# A nanobody against a VRR-NUC domain-containing protein

The binder covers a stretch of β-strand, nearby helices and adjoining loops on its target, a VRR-NUC domain-containing protein. All structures and binding effects here are computed and await experimental testing.

Target: MAIKTEAGEQEAVIQFCEYSGIDVIHIVNEGKRSARYGAELKRLGMRKGFPDLFVPIAKNGYHGLFIELKRDITSKPTKEQLTWIAKLNNAGYYATVCYGADAAIREIKNYFKENR

Starting nanobody: QVQLVESGGGLVQAGGSLRLSCAVSGRITSSSGIGWFRQAPGKEREFVATITLRDGDTLYADSVKGRFTISRDTAKNMVFLQMNSLKIEDTALYYCAVLLGYFSGIFDDSDRYYYWGQGTQVTVSS

In silico complex, binder last:
Amino acid sequence: MAIKTEAGEQEAVIQFCEYSGIDVIHIVNEGKRSARYGAELKRLGMRKGFPDLFVPIAKNGYHGLFIELKRDITSKPTKEQLTWIAKLNNAGYYATVCYGADAAIREIKNYFKENR
Amino acid sequence: QVQLVESGGGLVQAGGSLRLSCAVSGRITSSSGIGWFRQAPGKEREFVATITLRDGDTLYADSVKGRFTISRDTAKNMVFLQMNSLKIEDTALYYCAVLLGYFSGIFDDSDRYYYWGQGTQVTVSS
């Protein structure tokens, strides 16, 4: 039985972007680590809760698109994740939370729509 | 910096109507929703209604369906809560709040809302 996972949903988003010619970057903030290695990464600038996906393309007055991707609506964003979303929006990025790959793909398509 | 300012609260007799306003300043993305919550003294904060900014989809708590209507004026960056057929149990401090990020379905969980106003008091008398 296949279980829906955040990683599987993220892979679907990446594949969509590749087929569509859209640059997308996974910002690695997750994964199992020793306490020592985690502390090293934090010293080097890794920040808890930063969004998973970045589209580094300016569009419609935004500097780029960040997506915090959740597996589905049963998964809640953390306070740290919401704080980063708010900070990025205030800094002129389009930053949002998406629940599942279909929602994220829809947001990416919407990000590239021309304003009328 | 996003700020929310509620207005329109007051004293009203049971069966009456009030219209609450939420003025939103600052940047929020079109993937956001704006909702109303309420809190009576000694009780937990309760979800009332939310409207999504891109599609105008709405969600209502069962206790207010058919009596309350949430709407948005996109030109003025305002969200409204029209409250009809008010009951004594509707007495509460009403807050507007911003849901950051795309959603579908019902989010009655205040933990998903990030920005909050200071609230406007609604008091329903018999």
């Amino acid at each position: 039985m296949a279980i829906k996972t955040e990683a599987g949903e993220q892979e679907a988003v990446i594949q969509f972007c590749e087929y569509s010619g859209i640059d997308v970057i996974h910002i690695v903030n997750e994964g199992k680590r020793s306490a020592r290695y985690g502390a090293e990464l934090k010293r080097l600038g890794m920040r808890k809760g930063f969004p998973d996906l970045f589209v580094p393309i300016a569009k419609n007055g935004y500097h780029g698109l960040f997506i915090e991707l959740k597996r589905d609506i049963t998964s809640k964003p953390t306070k740290e994740q919401l704080t980063w979303i708010a900070k990025l929006n205030n800094a002129g990025y389009y930053a949002t939370v998406c629940y599942g790959a279909d929602a994220a793909i829809r947001e990416i398509k919407n990000y590239f729509k021309e304003n009328r | 910096q996003v700020q929310l300012v509620e207005s329109g609260g007051g004293l009203v007799q049971a069966g009456g109507s009030l219209r609450l306003s939420c003025a939103v300043s600052g940047r929020i993305t079109s993937s956001s929703g704006i909702g109303w919550f309420r809190q009576a003294p000694g009780k937990e904060r309760e979800f009332v209604a939310t409207i999504t900014l891109r599609d105008g989809d709405t969600l209502y708590a069962d206790s207010v369906k058919g009596r309350f209507t949430i709407s948005r004026d996109t030109a003025k960056n305002m969200v409204f809560l029209q409250m009809n057929s008010l009951k004594i149990e509707d007495t509460a401090l009403y807050y507007c709040a911003v849901l950051l990020g795309y959603f579908s379905g019902i989010f009655d969980d205040s933990d998903r809302y990030y920005y909050w106003g200071q609230g406007t008091q609604v008091t329903v008398s018999s």

Numbering is sequential along each chain. Substitutions are always in the binder, and each design is compared with the parent sequence, the best so far.

## The central strand and its neighbours

What does L100S do in CDR3?

Prediction: The design underperforms badly in silico. Leu100 packs against the target's helical Ile85, whereas serine yields no reliable pose. A small polar side chain probably cannot replace that hydrophobic support.

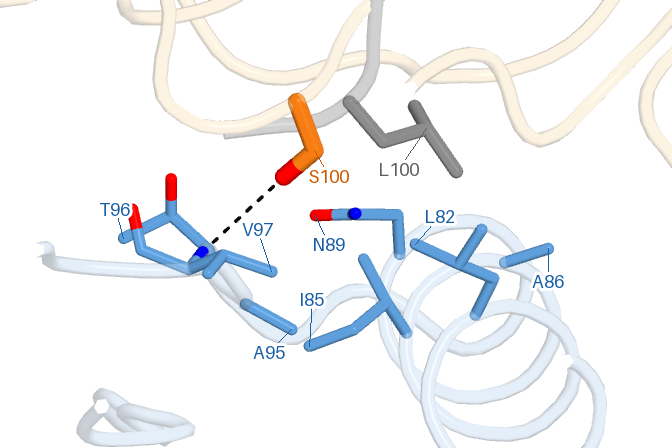
L100S near target Ile85, with the old side chain gray, the new one orange and target residues blue. Dashes in these pictures mark polar contacts in a single prediction; the text follows the consensus of the predictions, so the two can differ.

How does S31N fare in CDR1?

Prediction: It is a better predicted binder and becomes the parent sequence. Ser31 contacts target Tyr94 and hydrogen-bonds to Thr96. Asparagine gives up Tyr94 but keeps the Thr96 bond and packs on Thr96 and Glu107, plausibly through its longer reach. Binder Ile106 also gains packing on target Ile73 and Tyr99.

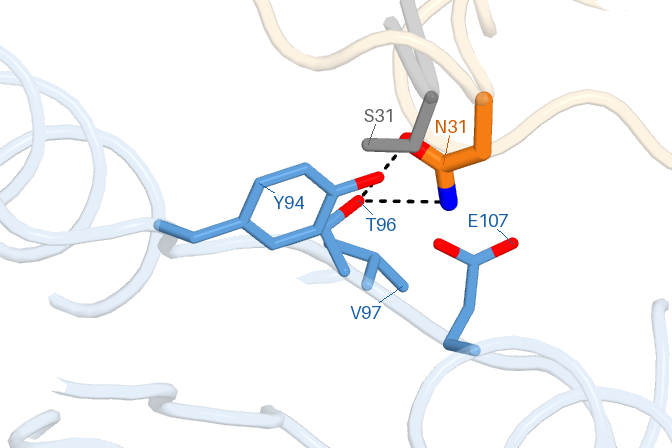
S31N beside target Tyr94, Thr96 and Glu107.

What if R27T and T29K enter CDR1 together?

Prediction: Binding is far less likely, by the model. In the parent sequence, Arg27 grazes target Tyr62, Asn89 and Gly92, and Thr29 rests on Tyr94. The variant has no dependable pose, and neither substitution can be blamed alone.

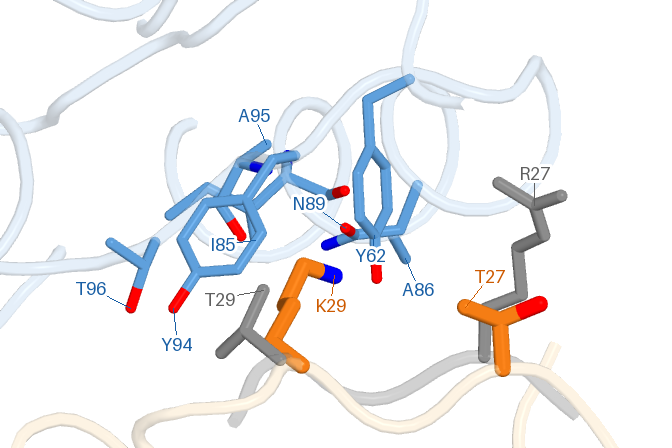
R27T and T29K laid onto the earlier pose, near target Tyr62 and Tyr94.

## The Ile73–Tyr99 patch and the strand

How does CDR3 respond to I106Y?

Prediction: The design is a poorer predicted binder. Ile106 packs on both target Ile73 and Tyr99, while tyrosine keeps only Ile73. A large flat ring may fit less well than a compact branched chain.

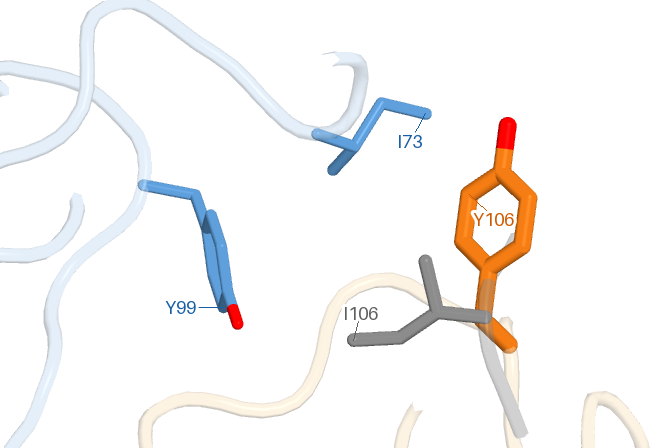
I106Y beside target Ile73 and Tyr99.

What follows from pairing N31S with F103N?

Prediction: The pair underperforms in silico. Ser31 returns to target Tyr94 but loses packing on Thr96 and Glu107. In CDR3, Phe103 lies against target Ile73, Tyr99 and Ala103, and asparagine retains only Ile73. This design alone cannot separate the effects.

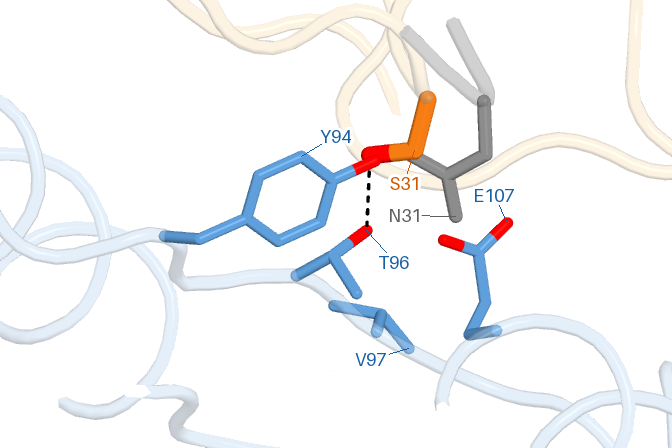
N31S beside target Tyr94, Thr96 and Glu107.

And N31R with D109W?

Prediction: Together they are predicted to be severely damaging. The binder adopts a different pose: Arg31 leaves target Thr96 and Glu107 for a salt bridge with Glu11 and a backbone hydrogen bond to Gln15. CDR3 position 109, which skimmed target Lys76, now packs on Lys4. The new contacts apparently do not compensate for the old arrangement.

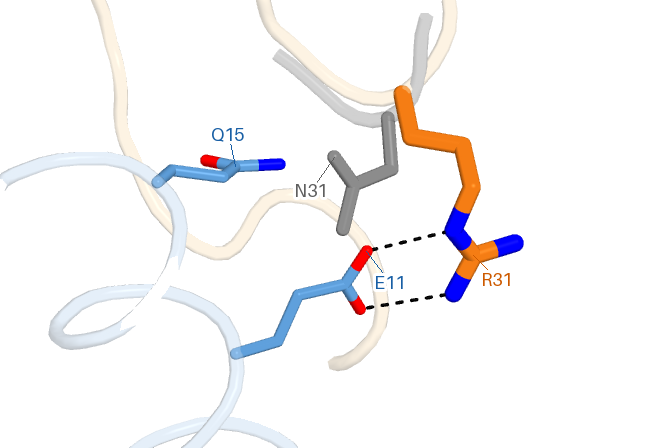
N31R near target Glu11 and Gln15, with the old binder laid onto the new pose.

What does the isomer swap I106L do?

Prediction: It makes binding less likely, by the model. Leucine holds no steady contact where isoleucine met target Ile73 and Tyr99, and binder Phe103 loses target Ala103. Both residues are hydrophobic, so the position of the branch probably matters.

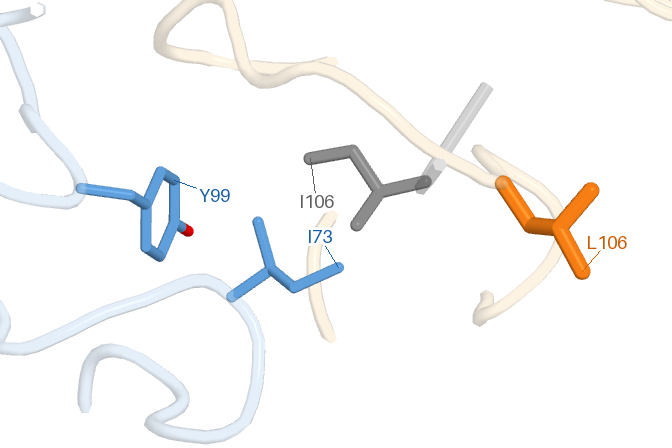
I106L beside target Ile73 and Tyr99.

Where does F103M leave the design?

Prediction: It underperforms the parent sequence in silico. Flexible methionine still packs on target Ile73 and Tyr99 but misses Ala103. Preserving hydrophobic character is apparently not enough here.

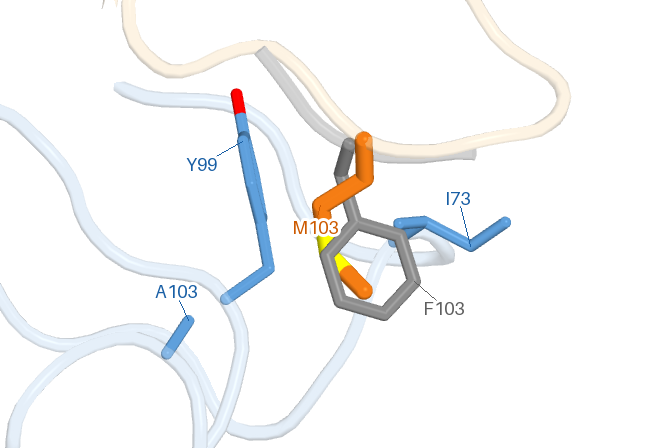
F103M beside target Ile73, Tyr99 and Ala103.

What happens with N31Y?

Prediction: The result is a much poorer predicted binder. The pose shifts, and Tyr31 packs on target Asn89 instead of Thr96 and Glu107. Binder Thr29 and Ser30 lose target Tyr94, despite gains for Val2 and Arg27 elsewhere. The ring may be too bulky for asparagine's place beside the strand.

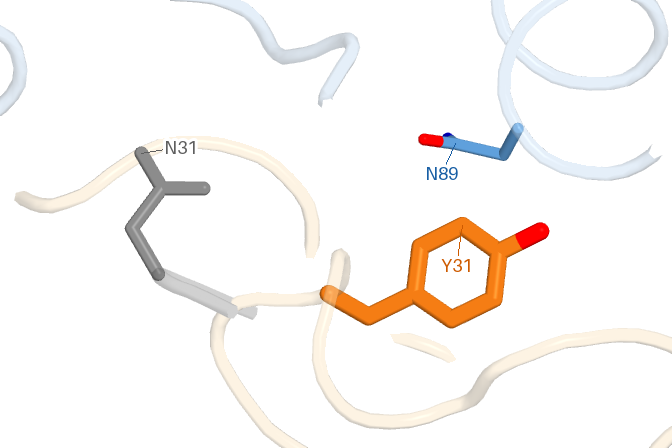
N31Y near target Asn89, with the old binder laid onto the new pose.

## The surface under CDR3

How do L100P and R112L fare together?

Prediction: This combination is predicted to be damaging. Leu100 lightly touches the target's helix and strand, while proline packs on Val97. Arg112 hydrogen-bonds to the backbone of target Ile73 and Ser75; leucine cannot, and only packs on Lys76 and Pro77. Binder Asp111 also loses its salt bridge to Lys76. These polar losses may outweigh new contacts at the binder's N-terminus, though neither substitution is isolated.

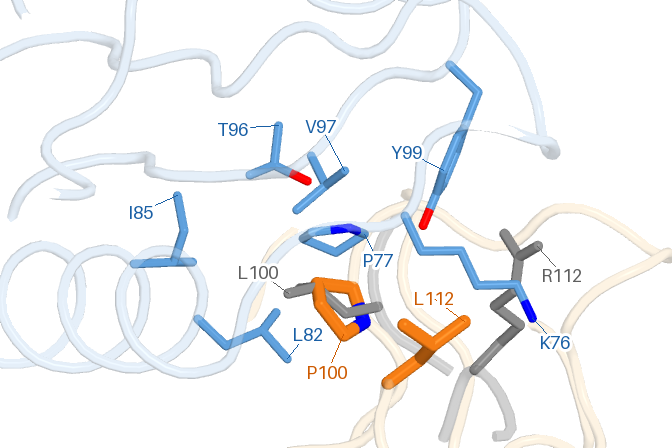
L100P and R112L near target Val97, Lys76 and Pro77.

What about G101N with D111L?

Prediction: The design underperforms sharply in silico. Gly101 brushes target Thr96, Val97 and Tyr99, and Asp111 pairs with Lys76; the variant finds no convincing pose. Crowding at the strand, loss of the charge, or both could be responsible.

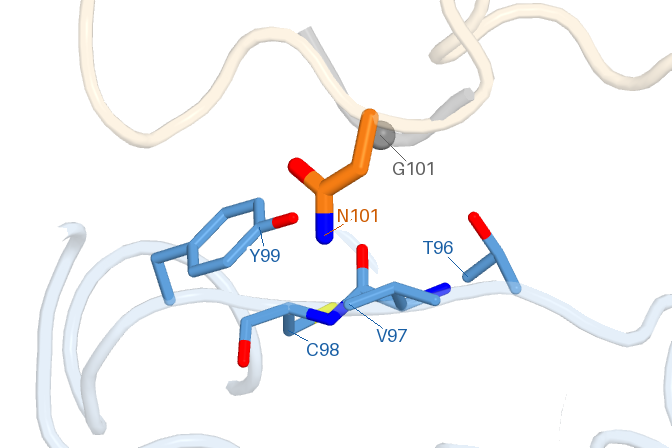
G101N laid onto the earlier pose, beside target Thr96, Val97 and Tyr99.

What does F103N do alone?

Prediction: It outperforms the parent sequence in silico and is carried forward. Asparagine keeps target Ile73 while giving up Tyr99 and Ala103, so the contacts do not explain the gain. The result does point to N31S as the liability in the earlier pair.

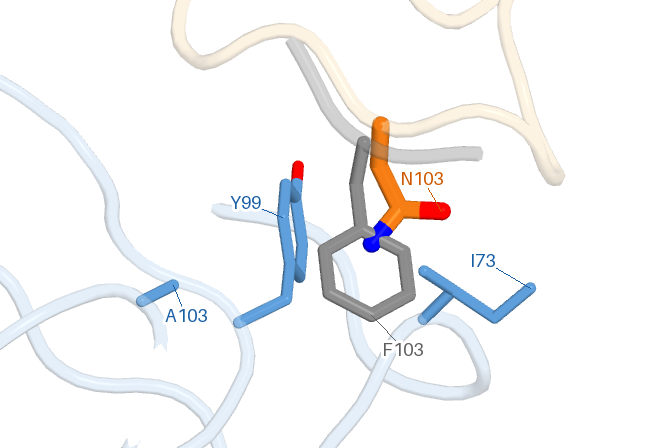
F103N beside target Ile73, Tyr99 and Ala103.

## The surface under CDR1

How does R27L compare?

Prediction: It is far less likely to bind, by the model. Arg27 now packs on the target's loop residue Tyr62, whereas leucine merely grazes Asn89. Arginine's length and charged tip may suit the aromatic ring, consistent with the earlier result for R27T paired with T29K.

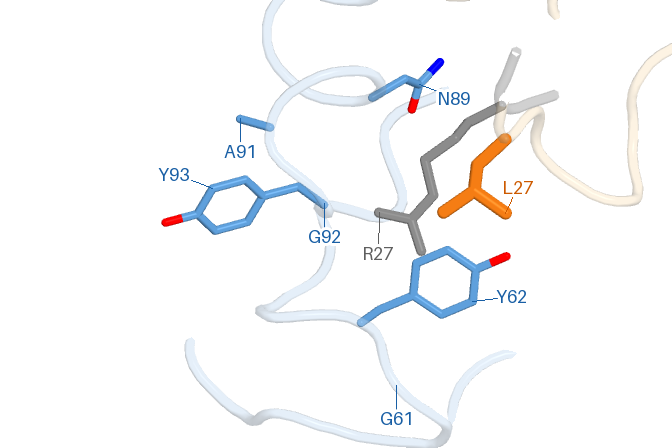
R27L near target Tyr62 and Asn89.

What comes of S30G with L53A in CDR2?

Prediction: The pair is predicted to be advantageous, and both are kept. Gly30 retains the backbone hydrogen bond to target Tyr94 while losing serine's side-chain bond. Position 53 has no steady contact before or after. Binder Asn31 gains a hydrogen bond to the backbone of target Val97, though Asp111 loses Lys76. Glycine may help CDR1 settle against the strand, but the credit cannot be divided.

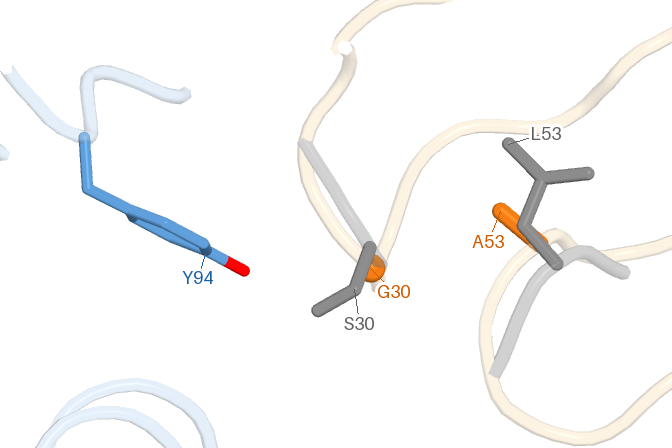
S30G and L53A, with target Tyr94.

What do T29P and I34L do in CDR1?

Prediction: They make a better predicted binder and are both retained. Thr29 packs on target Tyr94 and Thr96, and proline adds Ala95. Neither residue at position 34 holds a target contact. Binder Asn31 gains a backbone hydrogen bond to Tyr94, and Arg112 no longer brings its charge close to the like-charged target Lys76. Proline may steady the loop, although Leu34 could contribute indirectly.

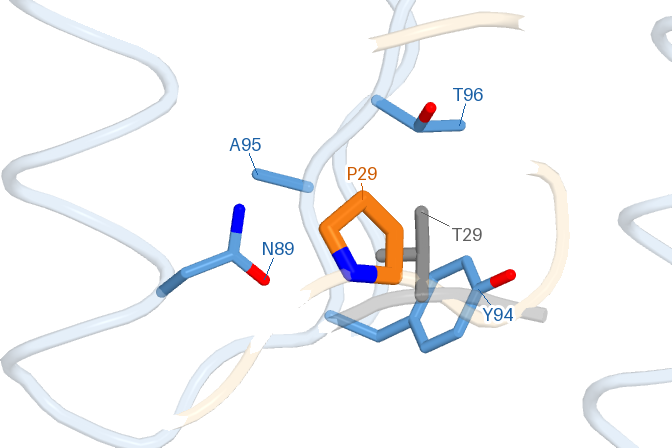
T29P beside target Tyr94, Ala95 and Thr96.

## What the target wants

The best design carries T29P, G at position 30 from S30G, S31N, I34L, L53A and F103N. It far outperforms the start in silico, with a confidently modelled interface.

Final nanobody: QVQLVESGGGLVQAGGSLRLSCAVSGRIPGNSGLGWFRQAPGKEREFVATITARDGDTLYADSVKGRFTISRDTAKNMVFLQMNSLKIEDTALYYCAVLLGYNSGIFDDSDRYYYWGQGTQVTVSS

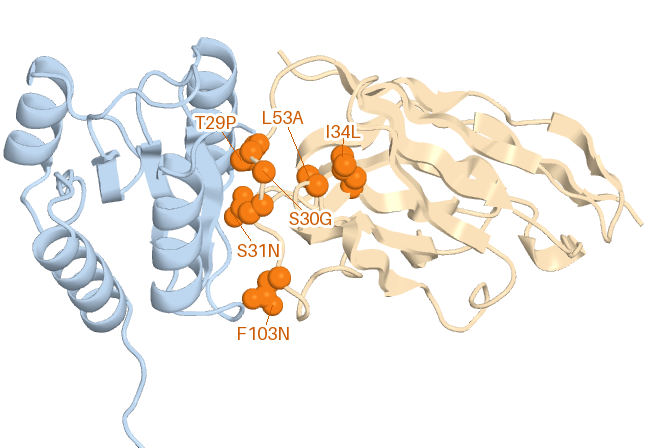
The final complex, target pale blue and binder pale orange, with side chains that differ from the start as orange spheres.

The predictions favor a compact CDR1 along the target's Tyr94–Val97 strand: Pro29 for packing, Gly30 for backbone bonding and Asn31 as a modest-sized hydrogen-bonding side chain. They favor long, charged Arg27 at target Tyr62, hydrophobic Leu100 at the helix, β-branched Ile106 on Ile73 and Tyr99, and asparagine over phenylalanine or methionine at binder position 103.

Binder Arg112 hydrogen-bonds to target Ile73 and Tyr99, Arg54 forms a salt bridge with Glu107, and Tyr114 packs on Leu82 and Ala86, though none is tested alone. The predictions argue against bulk at binder position 31, serine at 100, leucine at 27, and tyrosine or leucine at 106.